# Substitutions in a nanobody against a bacterial cytosolic protein

The target was a cytosolic protein from bacteria.

Target sequence: MKPTKVILKDASYLHSKTSITFILKDVVIEEDNKIYYFDTSATFEDQEVKFEFALFDSDMDNLKHMDCDNPVTEIYFIEPDLHFTIIDFNQELLCIYIDFDSGLRHSNMATESGISLRINVAKSDFTKFINELASLH

Starting nanobody sequence: QVQLQESGGGLVQAGGSLRLSCAASGSGFSIRVAGWYRQAPGKQRELVAVIKDGDTPYADSVKGRFTISRDNAKNTVYLQMDSLRPEDTAVYYCNALVKQGDGRGYWGQGTQVTVSS

All structures were generated by computer, and every effect on binding was predicted from them rather than measured.

Round 1. The K52H and P57Q variant, altered in the binder's CDR2 (numbering runs sequentially along each chain), made an interaction predicted to lose strength against its parent, the starting design. His52 still lay against target Thr85 and Tyr97 but lacked the salt bridge from Lys52 to target Asp99. Gln57 kept proline's contact with target Arg118, adding packing with Phe89 and a hydrogen bond to Tyr97. Elsewhere, binder Arg104 paired with target Asp67, and binder Arg32 lost its hydrogen bond to target Tyr76. The missing lysine charge may have mattered, but neither substitution was tested alone.

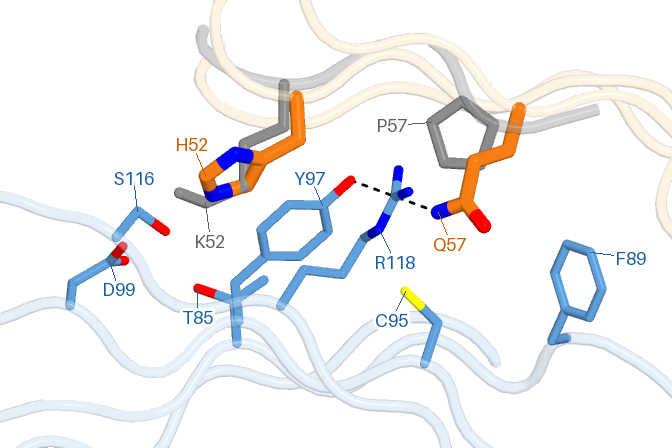
K52H and P57Q, with old side chains in gray, new ones in orange and target residues, including Phe89, Tyr97, Asp99 and Arg118, in blue. Only one of the repeated predictions is pictured each time, with dashes for its possible hydrogen bonds; the text follows the consensus of the predictions, so the two can differ.

Round 2. When D55Y was applied to CDR2, predicted binding went up. Asp55 had touched and hydrogen-bonded to target Tyr97 and formed a salt bridge with Arg118. Tyr55 gave up both polar links and rested against target Tyr97 and Ser116. The binder also shifted: its Leu47 reached target Pro71 and Val72, its Pro57 moved from Arg118 to Phe89, and its Trp107 left Pro71. Broader nonpolar contact may have outweighed the lost bonds. This variant became the parent.

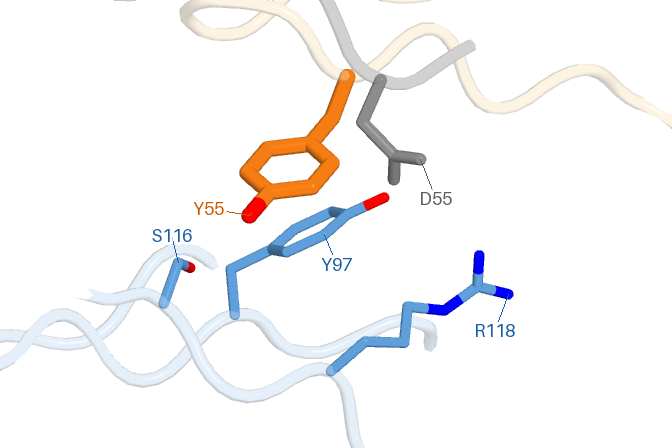
D55Y beside target Tyr97, Ser116 and Arg118.

Round 3. With K52F and A59V introduced in CDR2, the computed affinity for the target fell sharply. In the parent, Lys52 paired with target Asp99 and Ala59 touched target Phe89. The variant could not be placed reliably, so its contacts were unknown. Phenylalanine cannot form a salt bridge, which again suggested a need for the lysine, although valine may have contributed.

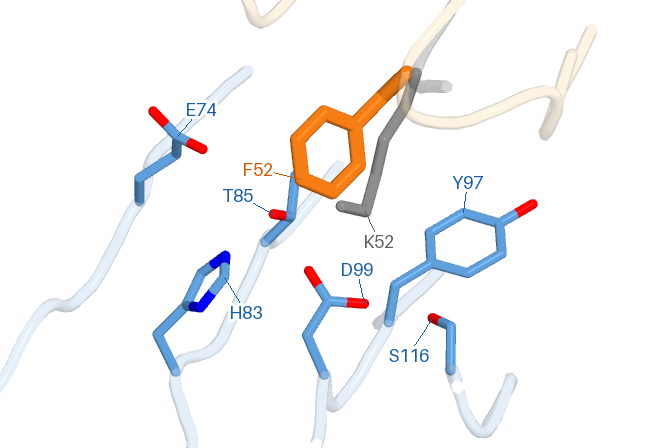
K52F laid onto the parent's pose, near target Thr85, Tyr97 and Asp99.

Round 4. Following A59I, the binder was expected to hold the target much less tightly. Isoleucine met target Phe89 just as alanine had, but a backbone hydrogen bond between neighboring binder Asp60 and target Gln91 disappeared. In this parent, the bulkier side chain may have displaced the adjoining chain.

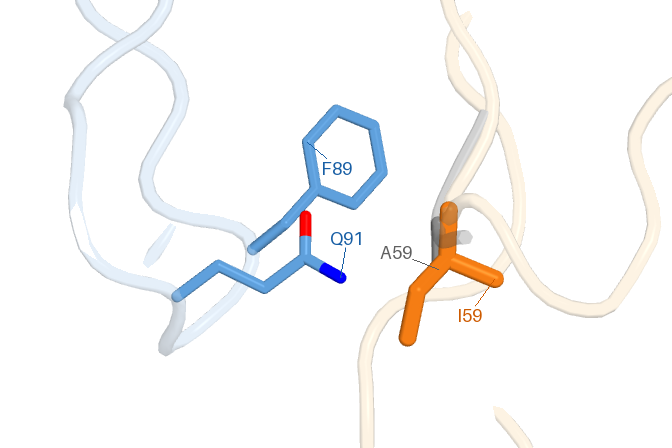
A59I beside target Phe89 and Gln91.

Round 5. Carrying P57I and G105N, the nanobody was predicted to be a stronger binder than the parent. Ile57 covered the same target residues as proline: Phe89, Cys95 and Tyr97. In CDR3, where Gly105 had no lasting contact, Asn105 lay against target Asn70 and hydrogen-bonded to the backbone of Val72. Binder Val33, Gln44 and Asn95 gained contacts with target Val72, Gln91 and Pro71, respectively, while binder Leu47 and Ala59 lost some packing. The asparagine's hydrogen bond was a plausible benefit, though the two substitutions could not be separated. Both were carried forward.

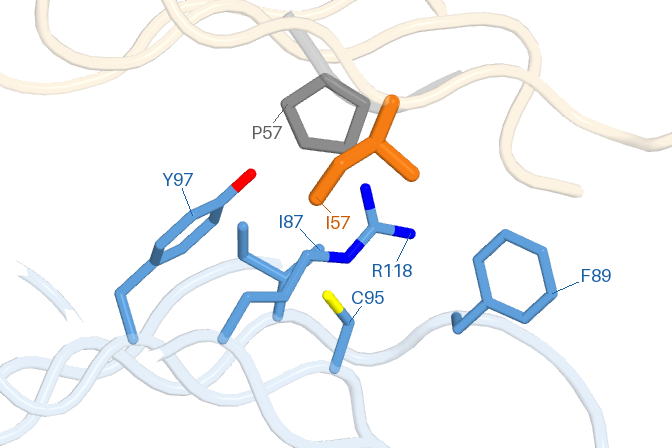
P57I among target Ile87, Phe89, Cys95, Tyr97 and Arg118.

Round 6. The modelled interaction of the D53S variant lost strength against the parent. Neither aspartate nor serine at this CDR2 position touched the target consistently, so the contacts did not explain the loss.

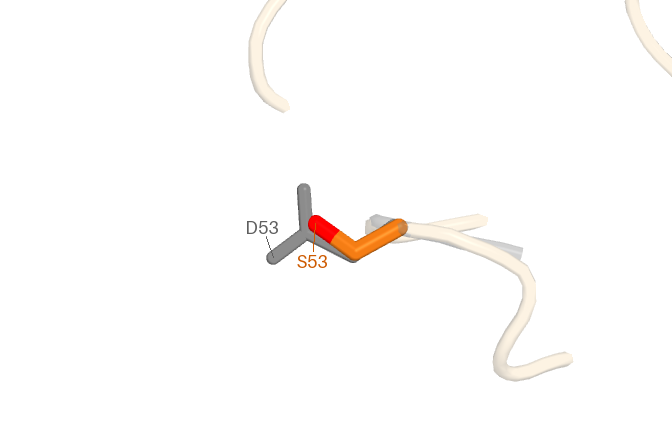
D53S, with no target residue near enough to be drawn.

Round 7. When L97M was applied to CDR3, computed binding went down. Methionine lay against target Val72 and Glu74, as leucine had, and binder Asn105 gained packing with Val72. No lost contact accounted for the decline, but a flexible, unbranched side chain may have been more costly to hold in place.

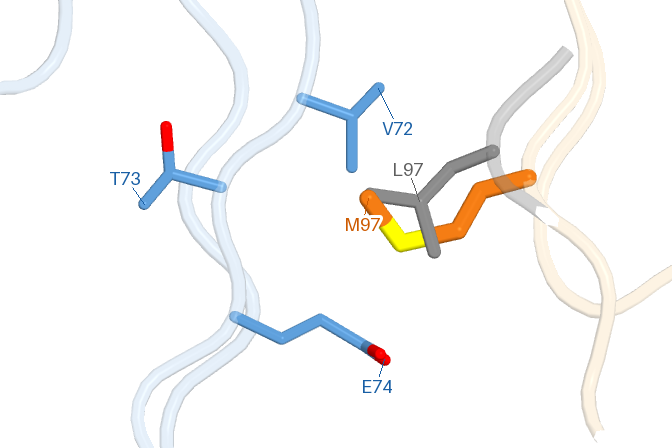
L97M beside target Val72, Thr73 and Glu74.

Round 8. With R32Y introduced in CDR1, predicted affinity fell steeply. Arg32 had formed a salt bridge with target Glu74 and a hydrogen bond to Tyr76. Tyrosine touched target Glu74 and His83 but made neither bond. Binder Tyr55 also lost its packing with target Ser116, as did binder Asn105 with target Asn70. A neutral ring was apparently a poor replacement for a positive charge facing glutamate.

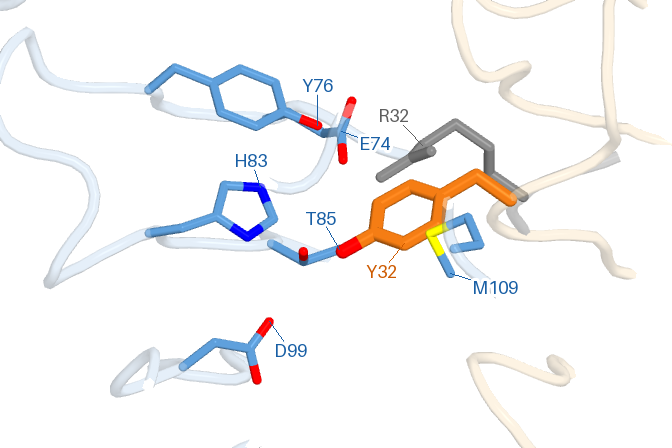
R32Y near target Glu74, Tyr76 and His83.

Round 9. Following N105H, the nanobody was predicted to bind far less tightly. Asn105 had fitted against target Asn70 and bonded to the Val72 backbone, whereas the variant yielded no dependable bound arrangement. The larger imidazole ring may have been unable to reproduce the geometry of the amide so close to the target's main chain.

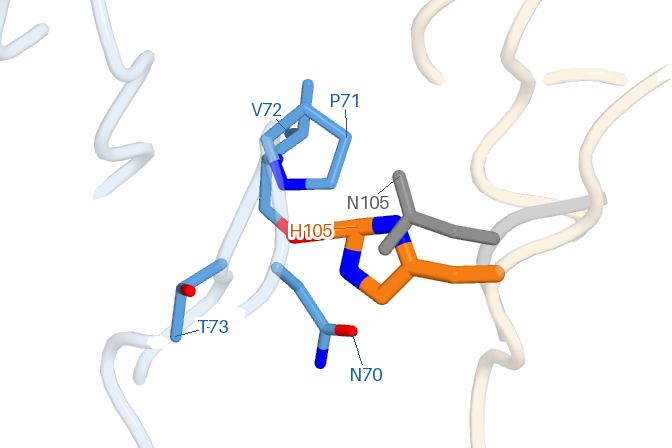
N105H with target Asn70, Pro71, Val72 and Thr73.

Round 10. Carrying Y55M and N95L, the binder was predicted to be about as strong as the parent. Met55 preserved the packing with target Tyr97 and Ser116, and Leu95 in CDR3 preserved that with target Pro71. Unless opposing effects cancelled, neither the ring at 55 nor the amide at 95 seemed essential. The parent was retained.

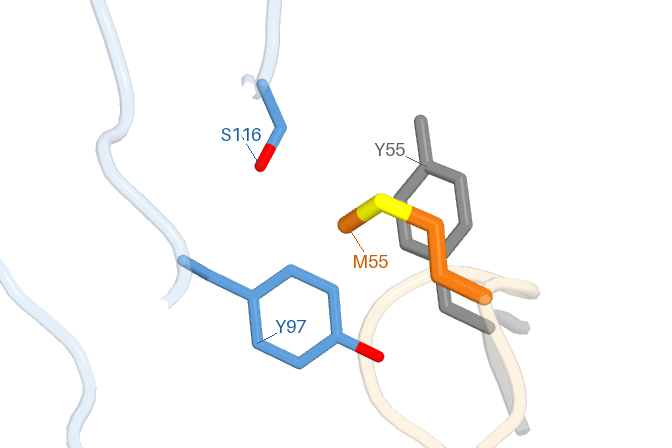
Y55M beside target Tyr97 and Ser116.

Round 11. The interaction made by the L97A variant lost much of its predicted strength. Leucine had spanned target Val72 and Glu74, but alanine reached only Val72. Although binder Asn105 gained packing with Val72, a lone methyl group at position 97 probably left too much of this target strand uncovered.

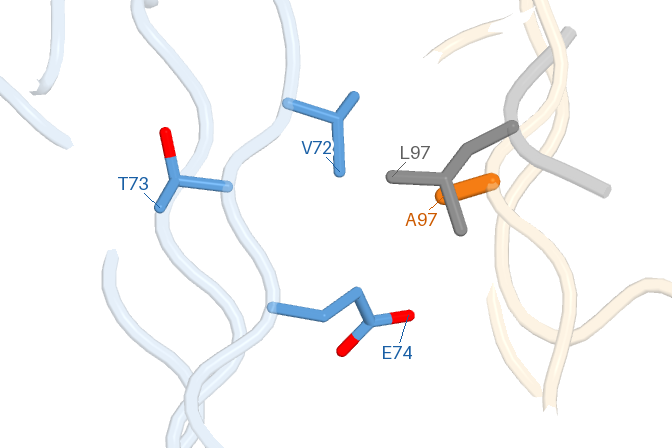
L97A beside target Val72, Thr73 and Glu74.

Round 12. When A59I and L97Y were applied together, predicted binding stayed roughly flat. Ile59 packed against target Phe89, which alanine only grazed in this parent, and the binder's new tyrosine spanned target Val72 and Glu74. Binder Tyr37 and Asn105 lost their packing with target Pro71 and Asn70, respectively. A59I had been costly in round 4, so either the changed parent accommodated it or the tyrosine compensated. Neither substitution was kept.

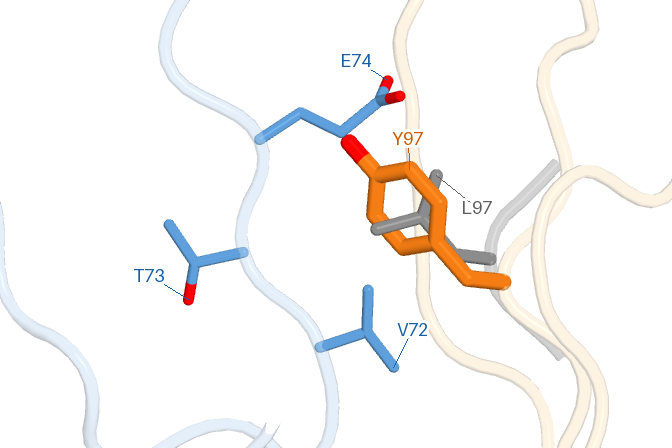
L97Y beside target Val72, Thr73 and Glu74.

Round 13. With V50A and Y55F introduced in CDR2, modelled affinity fell. Val50 had rested on target Ile87, which alanine scarcely reached. Phe55, lacking tyrosine's hydroxyl, kept contact with target Tyr97 but not Ser116. Both substitutions removed atoms from the interface, and either could have caused the decline.

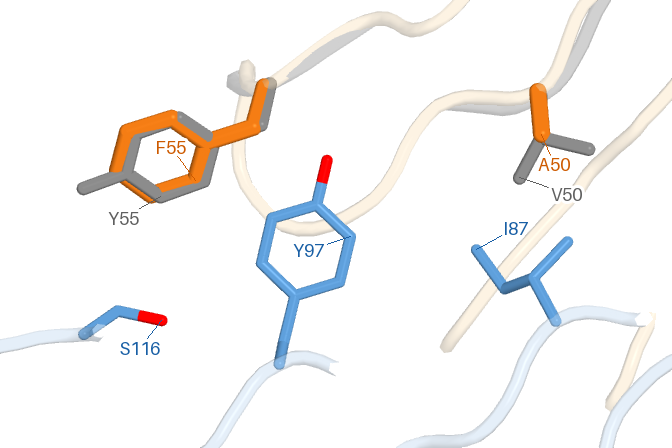
V50A and Y55F with target Ile87, Tyr97 and Ser116.

Round 14. Following L97V, the nanobody was expected to bind about as tightly as the parent, which was retained. Valine still reached target Val72 and Glu74. Binder Asn105 gained packing with target Val72, while binder Tyr55 lost target Ser116. A shorter branched side chain apparently sufficed to cover the stretch that alanine could not.

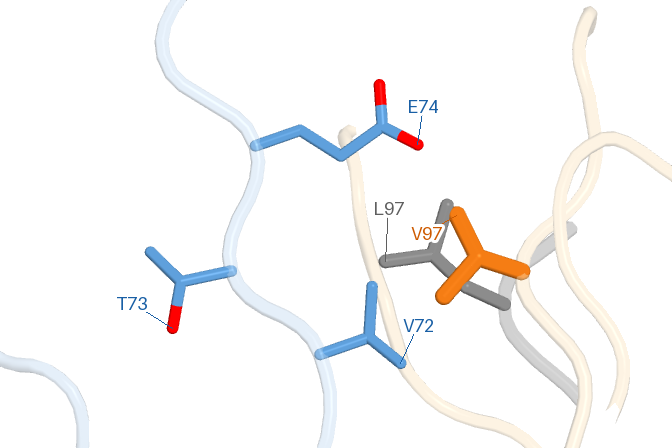
L97V beside target Val72, Thr73 and Glu74.

Round 15. Carrying R32H and I57M, the nanobody was predicted to be a far weaker binder than the parent. His32 hydrogen-bonded to target Glu74 and Tyr76 but formed no salt bridge. Met57 kept target Phe89 and Cys95 while losing Tyr97, and binder Asn95 lost target Pro71. Together with round 8, this suggested that hydrogen bonds could not replace the arginine's charge, though methionine may have shared the cost.

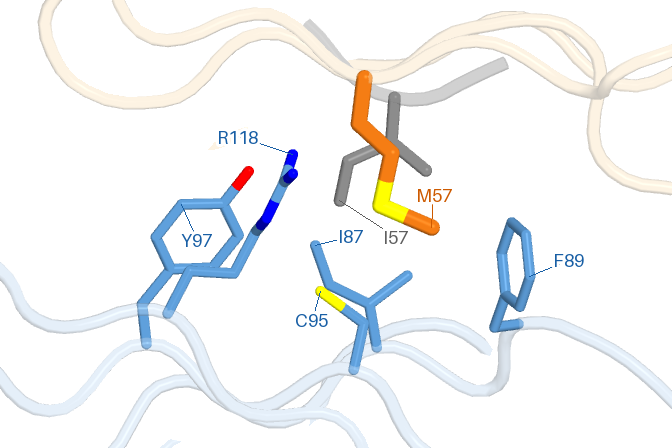
I57M among target Ile87, Phe89, Cys95, Tyr97 and Arg118.

Round 16. The computed interaction of the R32E variant lost a great deal of strength against the parent. No trustworthy placement on the target emerged. Since Arg32 had paired with target Glu74, reversing its charge probably turned an attraction into a repulsion.

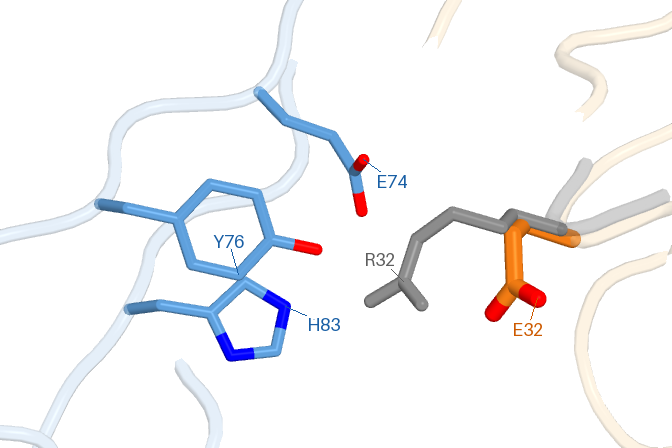
R32E with target Glu74, Tyr76 and His83.

Round 17. When Y55K was applied, predicted binding went up. Lysine lay against target Tyr97 and Ser116, as tyrosine had, so the contacts alone did not explain the gain. Its methylene chain can pack against an aromatic ring, and its positive charge may have suited the face of Tyr97, though no new bond appeared. This variant became the parent.

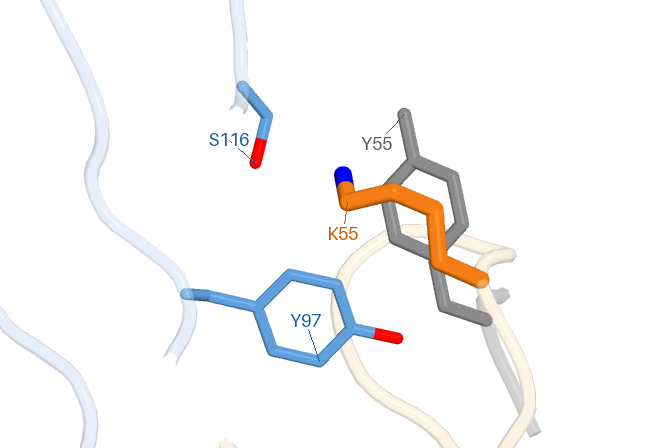
Y55K beside target Tyr97 and Ser116.

Round 18. With I57L introduced, predicted affinity held about steady. Leucine kept target Phe89 and Cys95 and exchanged contacts with Tyr97 and Arg118 for one with Ile87. Binder Asp53 also came near the like charge of target Asp99. This largely hydrophobic patch seemed to accept either isomer, and the parent was retained.

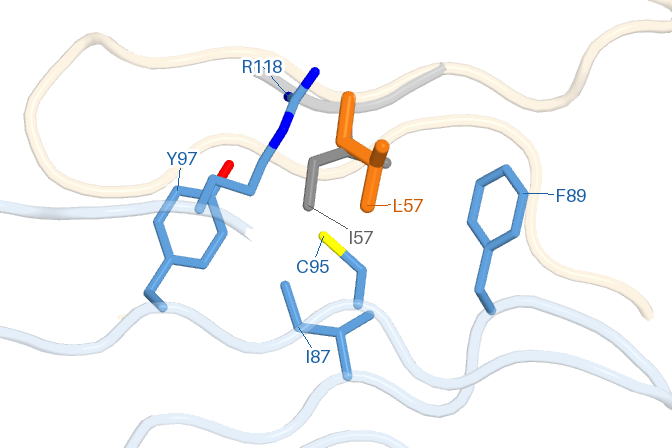
I57L among target Ile87, Phe89, Cys95, Tyr97 and Arg118.

The best design came from round 17. It differed from the starting nanobody by D55K, P57I and G105N and was predicted to bind far more strongly.

Final sequence: QVQLQESGGGLVQAGGSLRLSCAASGSGFSIRVAGWYRQAPGKQRELVAVIKDGKTIYADSVKGRFTISRDNAKNTVYLQMDSLRPEDTAVYYCNALVKQGDGRNYWGQGTQVTVSS

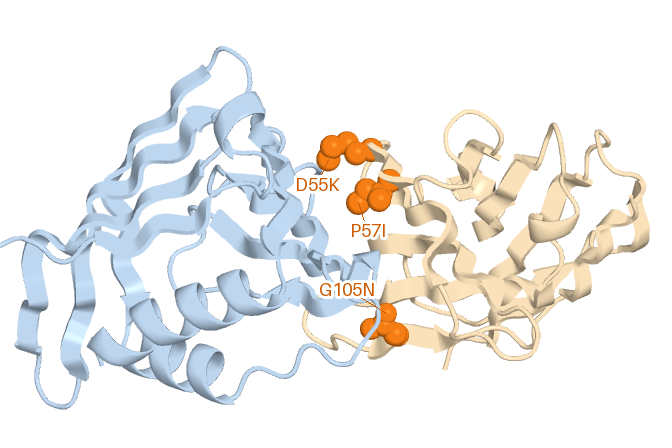
The final complex, with the target in pale blue, the binder in pale orange and the side chains changed from the start as orange spheres.

The predictions favored a binder that met two acidic target residues with positive charges: Arg32 against Glu74, with a hydrogen bond to Tyr76, and Lys52 against Asp99. Every variant that replaced either fared worse, although Lys52 was never changed alone. At binder position 55, a long side chain lying against target Tyr97 and Ser116 was preferred to aspartate, despite the latter's salt bridge, and lysine did best.

Around these charges, the predictions favored hydrophobic cover for the target's strands. Binder Val50 lay on Ile87, isoleucine or leucine at 57 on Phe89 and Cys95, and leucine or valine at 97 across Val72 and Glu74. Binder Asn105 supplied a compact amide for the target's Val72 backbone, while binder Tyr37, Asn95 and Trp107 gathered around target Pro71. The predictions argued against a neutral or acidic residue at binder position 32, alanine or methionine at 97, histidine at 105 and serine at 53, and they called for caution with added bulk at 59, whose effect depended on the accompanying substitutions.